# Mutating a minibinder against a conserved Actinomycetes protein

The target, a conserved protein from Actinomycetes, or possibly one domain of it: MAKIETVYPRLVVSDGAAAIGFYVKALGAEERCRYTDNDGRIVHSEVVIGGVTVAVKDADGTDPSPDNVNGTPVILALYTDDAKAVADRMMEHGATVIFPVRDQFYGERAGRLADPFGHVWMVAQKSGDLSPDEIQRTLTG

The starting minibinder, 94 residues long: SKYALWQLEQFLDGVQYNLKRMTDEELERNEEKILELFRRWARRHFGQTRRERRRVLRKISKEDIEEAVKKFYDLLTSPKAKEIFEKIVKELLQ

Backbone model:
Amino acid sequence: MAKIETVYPRLVVSDGAAAIGFYVKALGAEERCRYTDNDGRIVHSEVVIGGVTVAVKDADGTDPSPDNVNGTPVILALYTDDAKAVADRMMEHGATVIFPVRDQFYGERAGRLADPFGHVWMVAQKSGDLSPDEIQRTLTG
Amino acid sequence: SKYALWQLEQFLDGVQYNLKRMTDEELERNEEKILELFRRWARRHFGQTRRERRRVLRKISKEDIEEAVKKFYDLLTSPKAKEIFEKIVKELLQ
Repeated sequence: MAKIETVYPRLVVSDGAAAIGFYVKALGAEERCRYTDNDGRIVHSEVVIGGVTVAVKDADGTDPSPDNVNGTPVILALYTDDAKAVADRMMEHGATVIFPVRDQFYGERAGRLADPFGHVWMVAQKSGDLSPDEIQRTLTG
Repeated sequence: SKYALWQLEQFLDGVQYNLKRMTDEELERNEEKILELFRRWARRHFGQTRRERRRVLRKISKEDIEEAVKKFYDLLTSPKAKEIFEKIVKELLQ
């Protein structure tokens, strides 16, 4: 069977240069590369967040941004030792809060934010040791 | 349903959190944009159609809804923020 060596998200945005700037400033991302076409659009770029590659590209006729389709079905899960500090920094750089960082029933401290480009982030830190069975029981009753 | 109540509480917490960060002048100038934002978040929290959203909300007792609404309403101090919060809740529950 063929070996999968890695998988990472390619985030499609309305303004690739601005998005890279946001991820660098708000999330401490390190820009690894950026490639543009003759019109100056980002056709591909990579930043590294927490040791993981996140690609960024401008929307085009094939690849729509969250703004083009009024949302995204993907939630990017970001784990950190200080969820409130990360969420606050994201807000300082233009993210909006879907719900603020709180202690959640499933044993994490977490909030949900939309970045300025419409991508959705869960910003979380672990705060307890609930088992999968304990979490499931909490959900059902 | 415990999950449905959690969904409602996350939505209400998000609404009050955003409103309390604005001055009365900002709230007055931007009321329509604010209402549209929370219509979008209501769709995200409860479903894209009104029928879907009502199906989720029916899983929560009337008492629990009222308690959750009061809990987050009482975190606001600005009269204008309270007014907007009430409009958002009324629209969600109708």

The site centers on the target's strand residues Val97, Ile98 and Phe99, followed by Pro100, Arg102, Gln104 and Phe105. Binder helix 1 lies along this stretch, while helix 2 meets target Ile98 and its neighbors. All structures and outcomes here come from computation, with no binding measured.

Each design is built on, and compared with, the best one so far, called the template. Mutations are always in the binder.

## Leu35Val, Leu37Ile and Ser61Ala

Q: None of these residues steadily touches the target. Would the variant be a stronger or a weaker candidate for binding?

A: Neither; it is predicted to be equivalent, so the template stays. The replacements make no steady contacts either. Binder Arg44 and His45 lose some contacts, at no apparent cost.

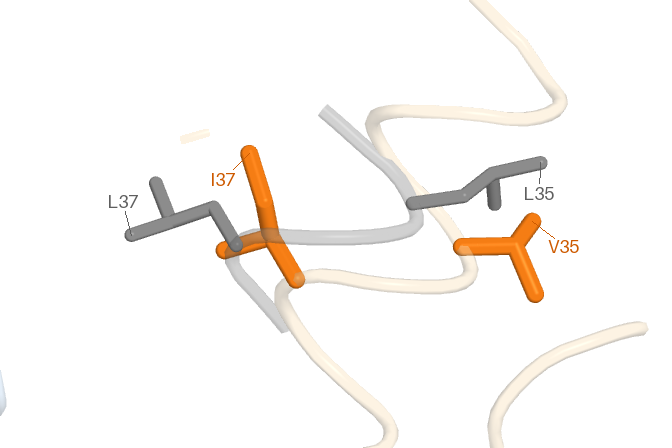
Leu37Ile and Leu35Val, with old side chains gray and new ones orange; target residues, blue in these close-ups, are too distant to appear. These views use one predicted model apiece and draw its polar contacts as dashes; the text counts only contacts that most of the models share.

## Gln10Leu, Asn18Trp and His45Trp

Q: Gln10 rests on target Phe99, Asn18 hydrogen-bonds to the target's Val97 backbone, and His45 meets target Ile98 and Phe99. Would these mutations be expected to mature affinity?

A: No, predicted affinity erodes sharply. The binder can no longer be placed reliably. Lost polar groups or added bulk may be responsible, but the mutations cannot be separated.

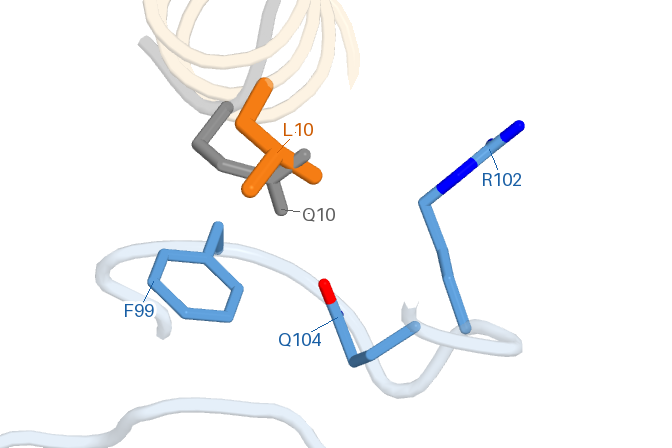
Gln10Leu beside target Phe99, Arg102 and Gln104.

## Trp6Tyr, Ala42Leu and His45Lys

Q: Trp6 hydrogen-bonds to target Gln104 and leans on Phe105. His45 touches target Ile98 and Phe99, while Ala42 has no steady partner. If I introduce these mutations, what happens to predicted binding?

A: It decreases. Tyr6 keeps both partners, but Lys45 and Leu42 hold no contact, and binder Tyr17 and Arg44 lose target Met91 and Val120, respectively. Thinner packing may explain the drop.

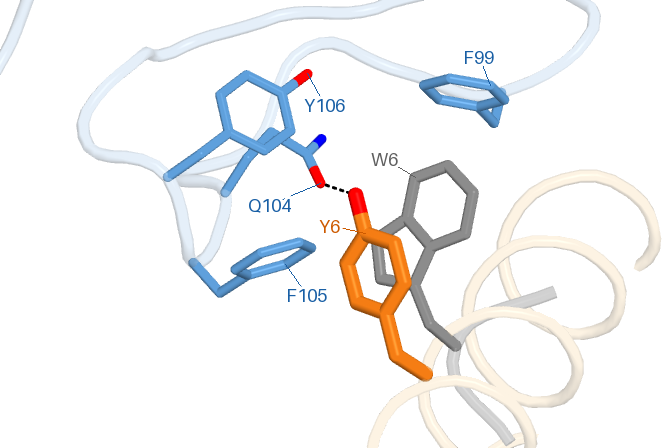
Trp6Tyr with target Phe99, Gln104, Phe105 and Tyr106.

## Trp41Phe

Q: Trp41, in helix 2, lies against target Ile98 and Ala114. Would the variant be a stronger or a weaker candidate?

A: Stronger, the prediction says, and it becomes the template. Phe41 covers target Thr96, Val97 and Ile98. Binder Gln10 gains a hydrogen bond to target Gln104, Trp6 nestles against that same residue, and Lys2 reaches target Gly141. Binder Arg44 also leaves the like-charged target Arg112. The smaller ring probably lets both helices settle better.

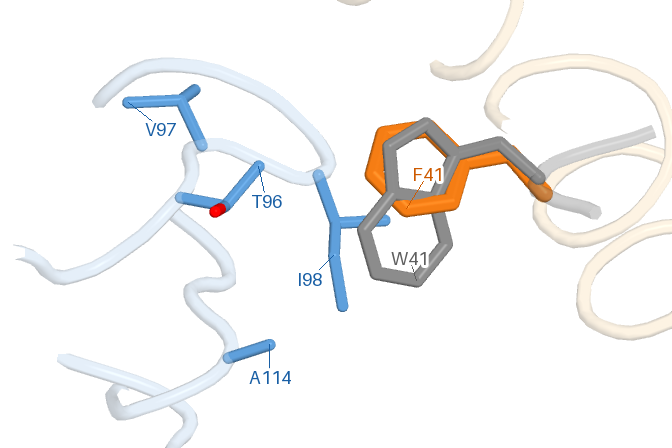
Trp41Phe with target Thr96, Val97, Ile98 and Ala114.

## Lys2Gln, Gln16Asn and Arg44Lys

Q: Lys2 touches target Gly141, Gln16 grazes target Arg102, and Arg44 rests on target Ile98. Would these count as affinity-maturing changes in the model?

A: No, modelled affinity erodes. Lys44 retains target Ile98, but Gln2 only brushes the target's C-terminal end and Asn16 loses its contact. The shorter side chains may lack the necessary reach.

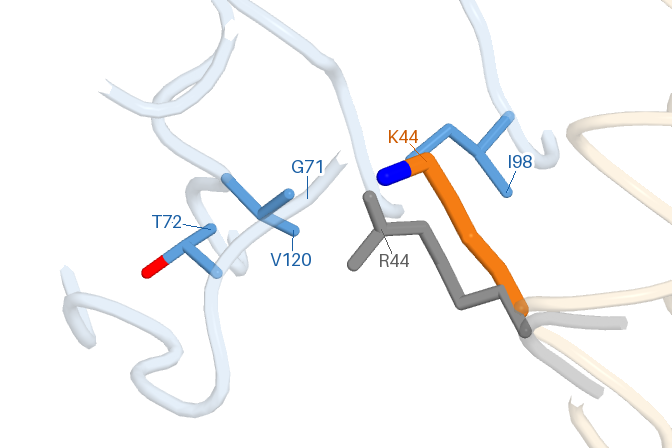
Arg44Lys with target Gly71, Thr72, Ile98 and Val120.

## Val56Ser

Q: Val56, in helix 3, has no steady target contact. If I make it serine, what happens to predicted binding?

A: It stays put, as does the template. Ser56 is also off the interface. Binder Arg44 gains a hydrogen bond to the target's Thr72 backbone without evident benefit.

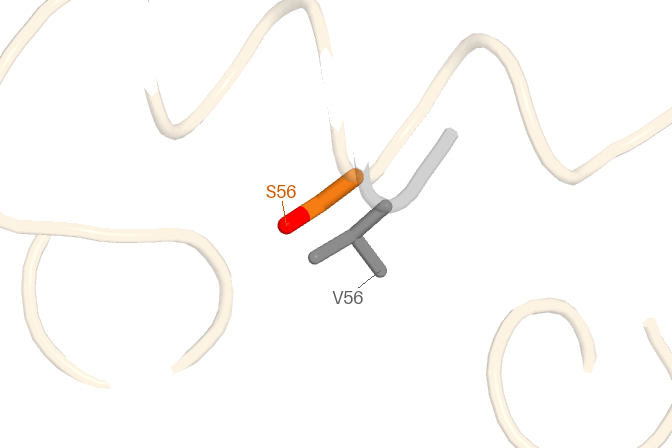
Val56Ser, with no target residue close enough to draw.

## Lys2Leu, Tyr17Phe and Asn18Gln

Q: Lys2 meets target Gly141, Tyr17 covers target Val97 and Pro100, and Asn18 bonds to that valine's backbone. Is this variant a stronger or a weaker candidate?

A: Weaker, by prediction. Leu2 shifts to target Thr138, Phe17 adds target Met91, and Gln18 keeps the backbone bond. These contacts do not explain the decline.

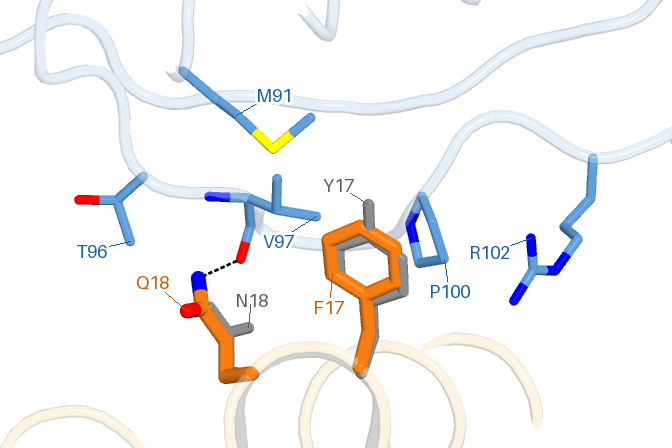
Tyr17Phe and Asn18Gln with target Met91, Thr96, Val97, Pro100 and Arg102.

## Trp6Tyr, Asn18Tyr and His45Ile

Q: Trp6 spans target Phe99, Gln104 and Phe105, Asn18 holds the target's Val97 backbone, and His45 touches target Ile98 and Phe99. Should we expect affinity to mature?

A: No, predicted affinity erodes severely, and no dependable binding arrangement emerges. Tyr6 allowed one earlier, so suspicion falls on the other mutations, perhaps the large ring replacing Asn18's compact amide.

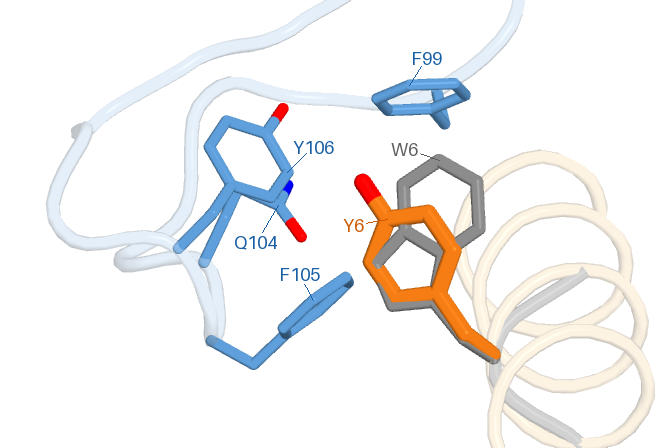
Trp6Tyr, overlaid on the template, with target Phe99, Gln104, Phe105 and Tyr106.

## Trp6Tyr, Phe41Tyr and Arg44Gly

Q: Trp6 contacts target Phe99, Gln104 and Phe105. Phe41 covers target Thr96 through Ile98, and Arg44 also meets that isoleucine. What happens to computed binding if I mutate them together?

A: It decreases. Tyr6 keeps the hydrogen bond to target Gln104 but loses Phe99. Tyr41 bonds to target Thr96 but gives up Val97, and Gly44 touches nothing steadily. The new bond apparently cannot offset the lost packing.

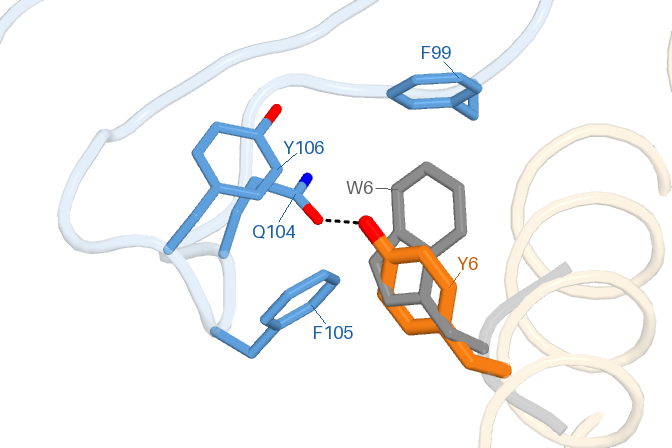
Trp6Tyr near target Phe99, Gln104, Phe105 and Tyr106.

## Phe41Met

Q: Phe41 lies across target Thr96, Val97 and Ile98. Would methionine make a stronger or a weaker candidate?

A: Weaker, the model suggests. Met41 retains only target Ile98, and binder Lys2 loses target Gly141. Methionine is hydrophobic too, but its flexible chain probably covers this strand less well than a flat ring.

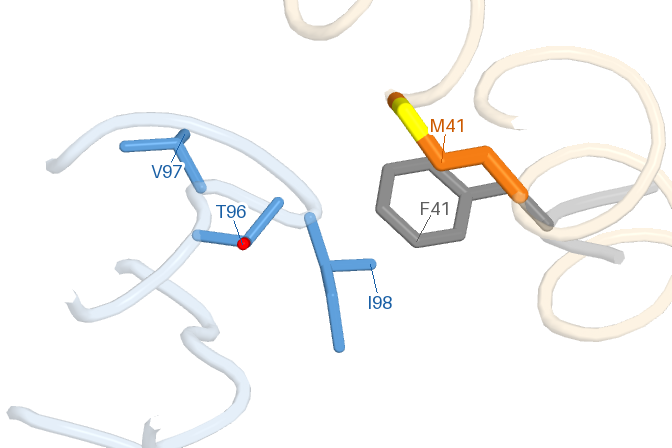
Phe41Met with target Thr96, Val97 and Ile98.

## Gly14Ile

Q: Gly14, in helix 1, lightly contacts target Ile98, Phe99 and Pro100. Would isoleucine be expected to mature affinity?

A: No, predicted affinity erodes greatly, and the binder's placement becomes uncertain. Lacking a side chain, glycine probably lets the helix approach the target closely, where a branched residue would collide.

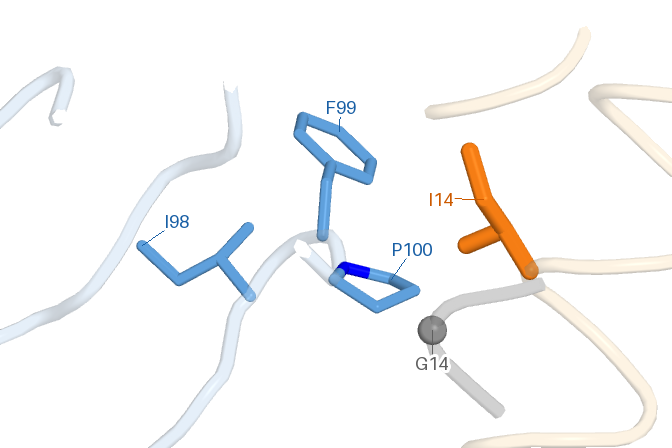
Gly14Ile facing target Ile98, Phe99 and Pro100.

## Tyr17Phe, Arg40Lys and His45Thr

Q: Tyr17 rests on target Val97 and Pro100, Arg40 has no steady partner, and His45 meets target Ile98 and Phe99. If I introduce these mutations, what happens to predicted binding?

A: It increases, and all three enter the template. Phe17 adds target Met91, Lys40 skims target Asn70, and Thr45 makes no steady contact. Binder Arg44 now hydrogen-bonds to the target's Thr72 backbone. A ring without a hydroxyl plausibly suits the nonpolar patch, but Phe17 also appeared in a design predicted to be weaker, so credit stays with the combination.

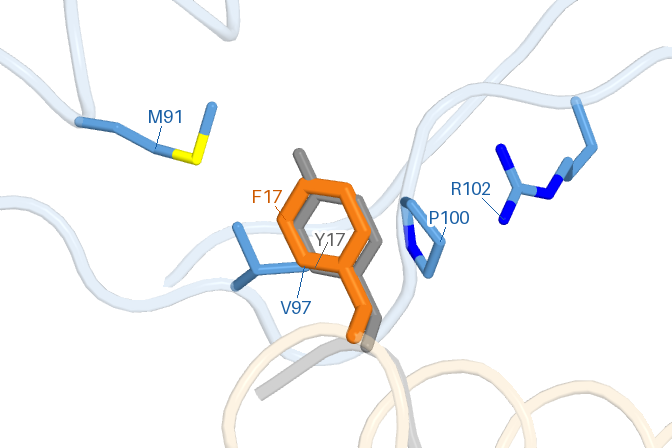
Tyr17Phe with target Met91, Val97, Pro100 and Arg102.

## Phe17Ser, Phe41Trp and Arg44Gly

Q: Phe17 covers target Met91, Val97 and Pro100, and Phe41 covers target Thr96 through Ile98. Arg44 bonds to target Thr72 and touches Val120, close to Arg112. Is the variant a stronger or a weaker candidate?

A: Much weaker, by prediction. Ser17 keeps only target Pro100, Gly44 loses its partners, and binder Leu37 leaves target Thr96. Trp41 preserves its position's contacts, and binder Lys40 gains a hydrogen bond to target Asn70. Lost hydrophobic coverage likely outweighs that gain.

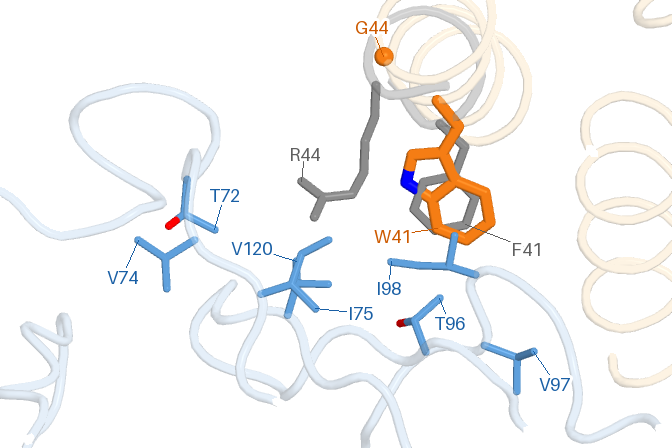
Phe41Trp and Arg44Gly with target residues including Thr72, Thr96, Val97, Ile98 and Val120.

## Asp13Thr, Gln16Met and Arg21Gln

Q: Asp13 touches target Pro100 and forms a salt bridge with target Arg102. Gln16 grazes that arginine, and Arg21 grazes target Met91. Would these mutations mature modelled affinity?

A: No, modelled affinity erodes steeply. Thr13 touches the same partners but cannot pair charges, while Met16 and Gln21 lose contact. Binder Trp6 also loses target Phe99, and Arg44 its backbone bond. The missing salt bridge is a likely cause, though it is not tested alone.

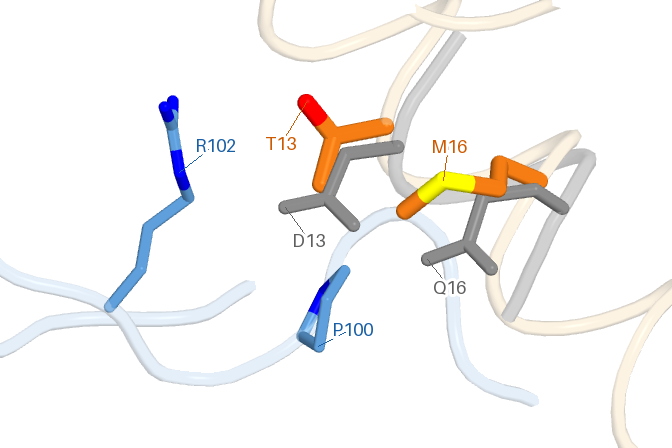
Asp13Thr and Gln16Met with target Pro100 and Arg102.

## Ile88Val

Q: Ile88, in helix 5, makes no steady target contact. If I trim it to valine, what happens to predicted binding?

A: It stays put, and the template keeps Ile88. Val88 has no steady partner either, so the missing carbon probably matters little to the interface.

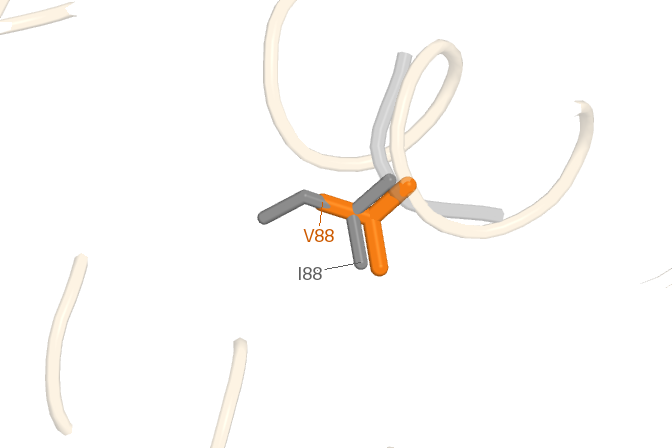
Ile88Val, with no target residue in drawing range.

## Phe85Tyr

Q: Phe85, also in helix 5, lacks a steady target partner. Would tyrosine make a stronger or a weaker candidate?

A: Neither; the model finds it equivalent, and the template stands. The added hydroxyl finds no lasting contact on the target.

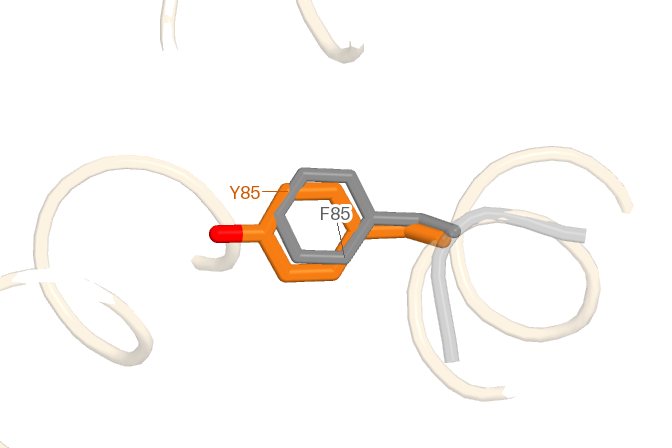
Phe85Tyr, with no target residue near enough to show.

## Gln10Tyr

Q: Gln10 lies against target Phe99 and hydrogen-bonds to target Gln104. Would tyrosine be expected to mature affinity?

A: No, predicted affinity erodes heavily, with no trustworthy placement of the binder. A rigid ring probably cannot mimic glutamine's slender chain and amide tip. The earlier design containing the nonpolar Leu10 is consistent with a need for that amide.

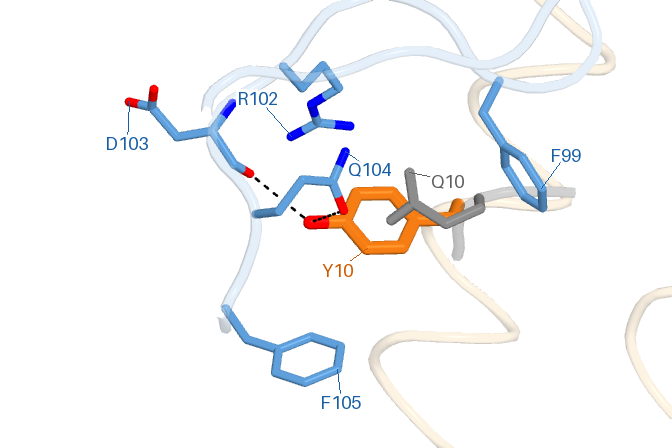
Gln10Tyr with target Phe99, Arg102, Asp103, Gln104 and Phe105.

## Gly14Val, Phe17Leu and Arg44Tyr

Q: Gly14 sits by target Ile98 through Pro100, Phe17 covers target Met91, Val97 and Pro100, and Arg44 reaches target Thr72 and Val120. What happens to computed binding if I mutate them together?

A: It decreases drastically, and the model cannot settle on a complex. Val14 may crowd the target as Ile14 seems to, although the other mutations could contribute.

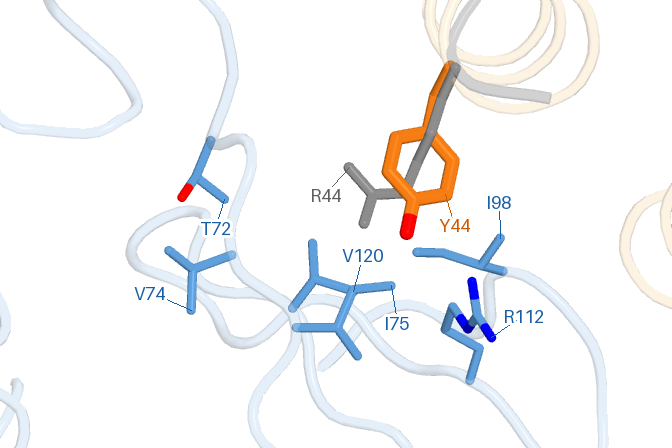
Arg44Tyr, overlaid on the template, with target Thr72, Val74, Ile75, Ile98, Arg112 and Val120.

## Thr23Ser, Asp24Glu and Val56Ser

Q: These residues, in a loop, helix 2 and helix 3, have no steady target contacts. Is the variant a stronger or a weaker candidate?

A: Neither; it is predicted to be equivalent, so nothing carries forward. The replacements also stay off the interface, which probably explains their lack of effect.

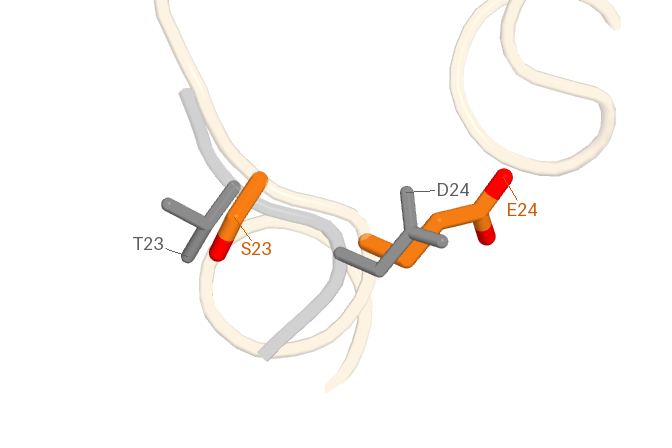
Thr23Ser and Asp24Glu, with no target residue close enough to appear.

## What this target wants

The best design combines Trp41Phe with Tyr17Phe, Arg40Lys and His45Thr. It is predicted to bind far better than the start, with a confidently modelled interface.

Its sequence: SKYALWQLEQFLDGVQFNLKRMTDEELERNEEKILELFRKFARRTFGQTRRERRRVLRKISKEDIEEAVKKFYDLLTSPKAKEIFEKIVKELLQ

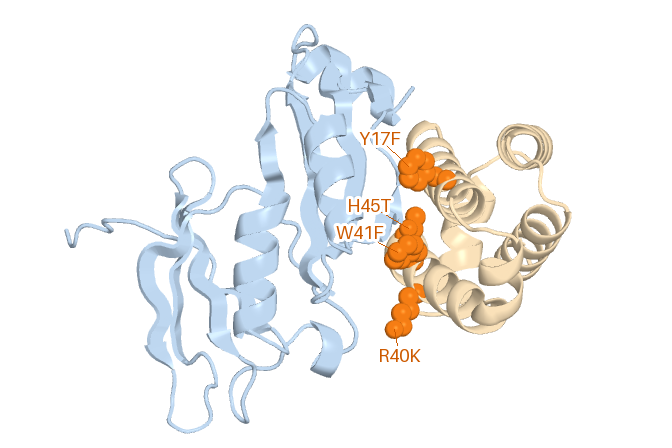
The whole final complex, with the target pale blue, the binder pale orange and side chains that differ from the start as orange spheres.

The predictions favor hydrophobic rings along the target's Thr96 to Pro100 stretch. At binder position 41, phenylalanine outperforms tryptophan and methionine in direct comparisons. Phe17, over target Met91, Val97 and Pro100, and Trp6, against target Phe99, Gln104 and Phe105, are supported only by combined mutations. Between them, binder position 14 appears to need glycine's small size.

The predictions also favor keeping the binder's polar partners: Gln10 for target Gln104 and, less directly supported, Asp13 for target Arg102, Asn18 for the target's Val97 backbone and Arg44 for its Thr72 backbone. At the edge, binder Lys2 and Tyr3 meet the target's C-terminal end, while His45 is dispensable in the best combination.

The changes to avoid, by these predictions, are branched side chains at binder position 14, large rings at 10 and probably 18, and likely the loss of the charge at 13 or the ring at 17. The mutations tried solely away from the interface leave predicted binding about the same.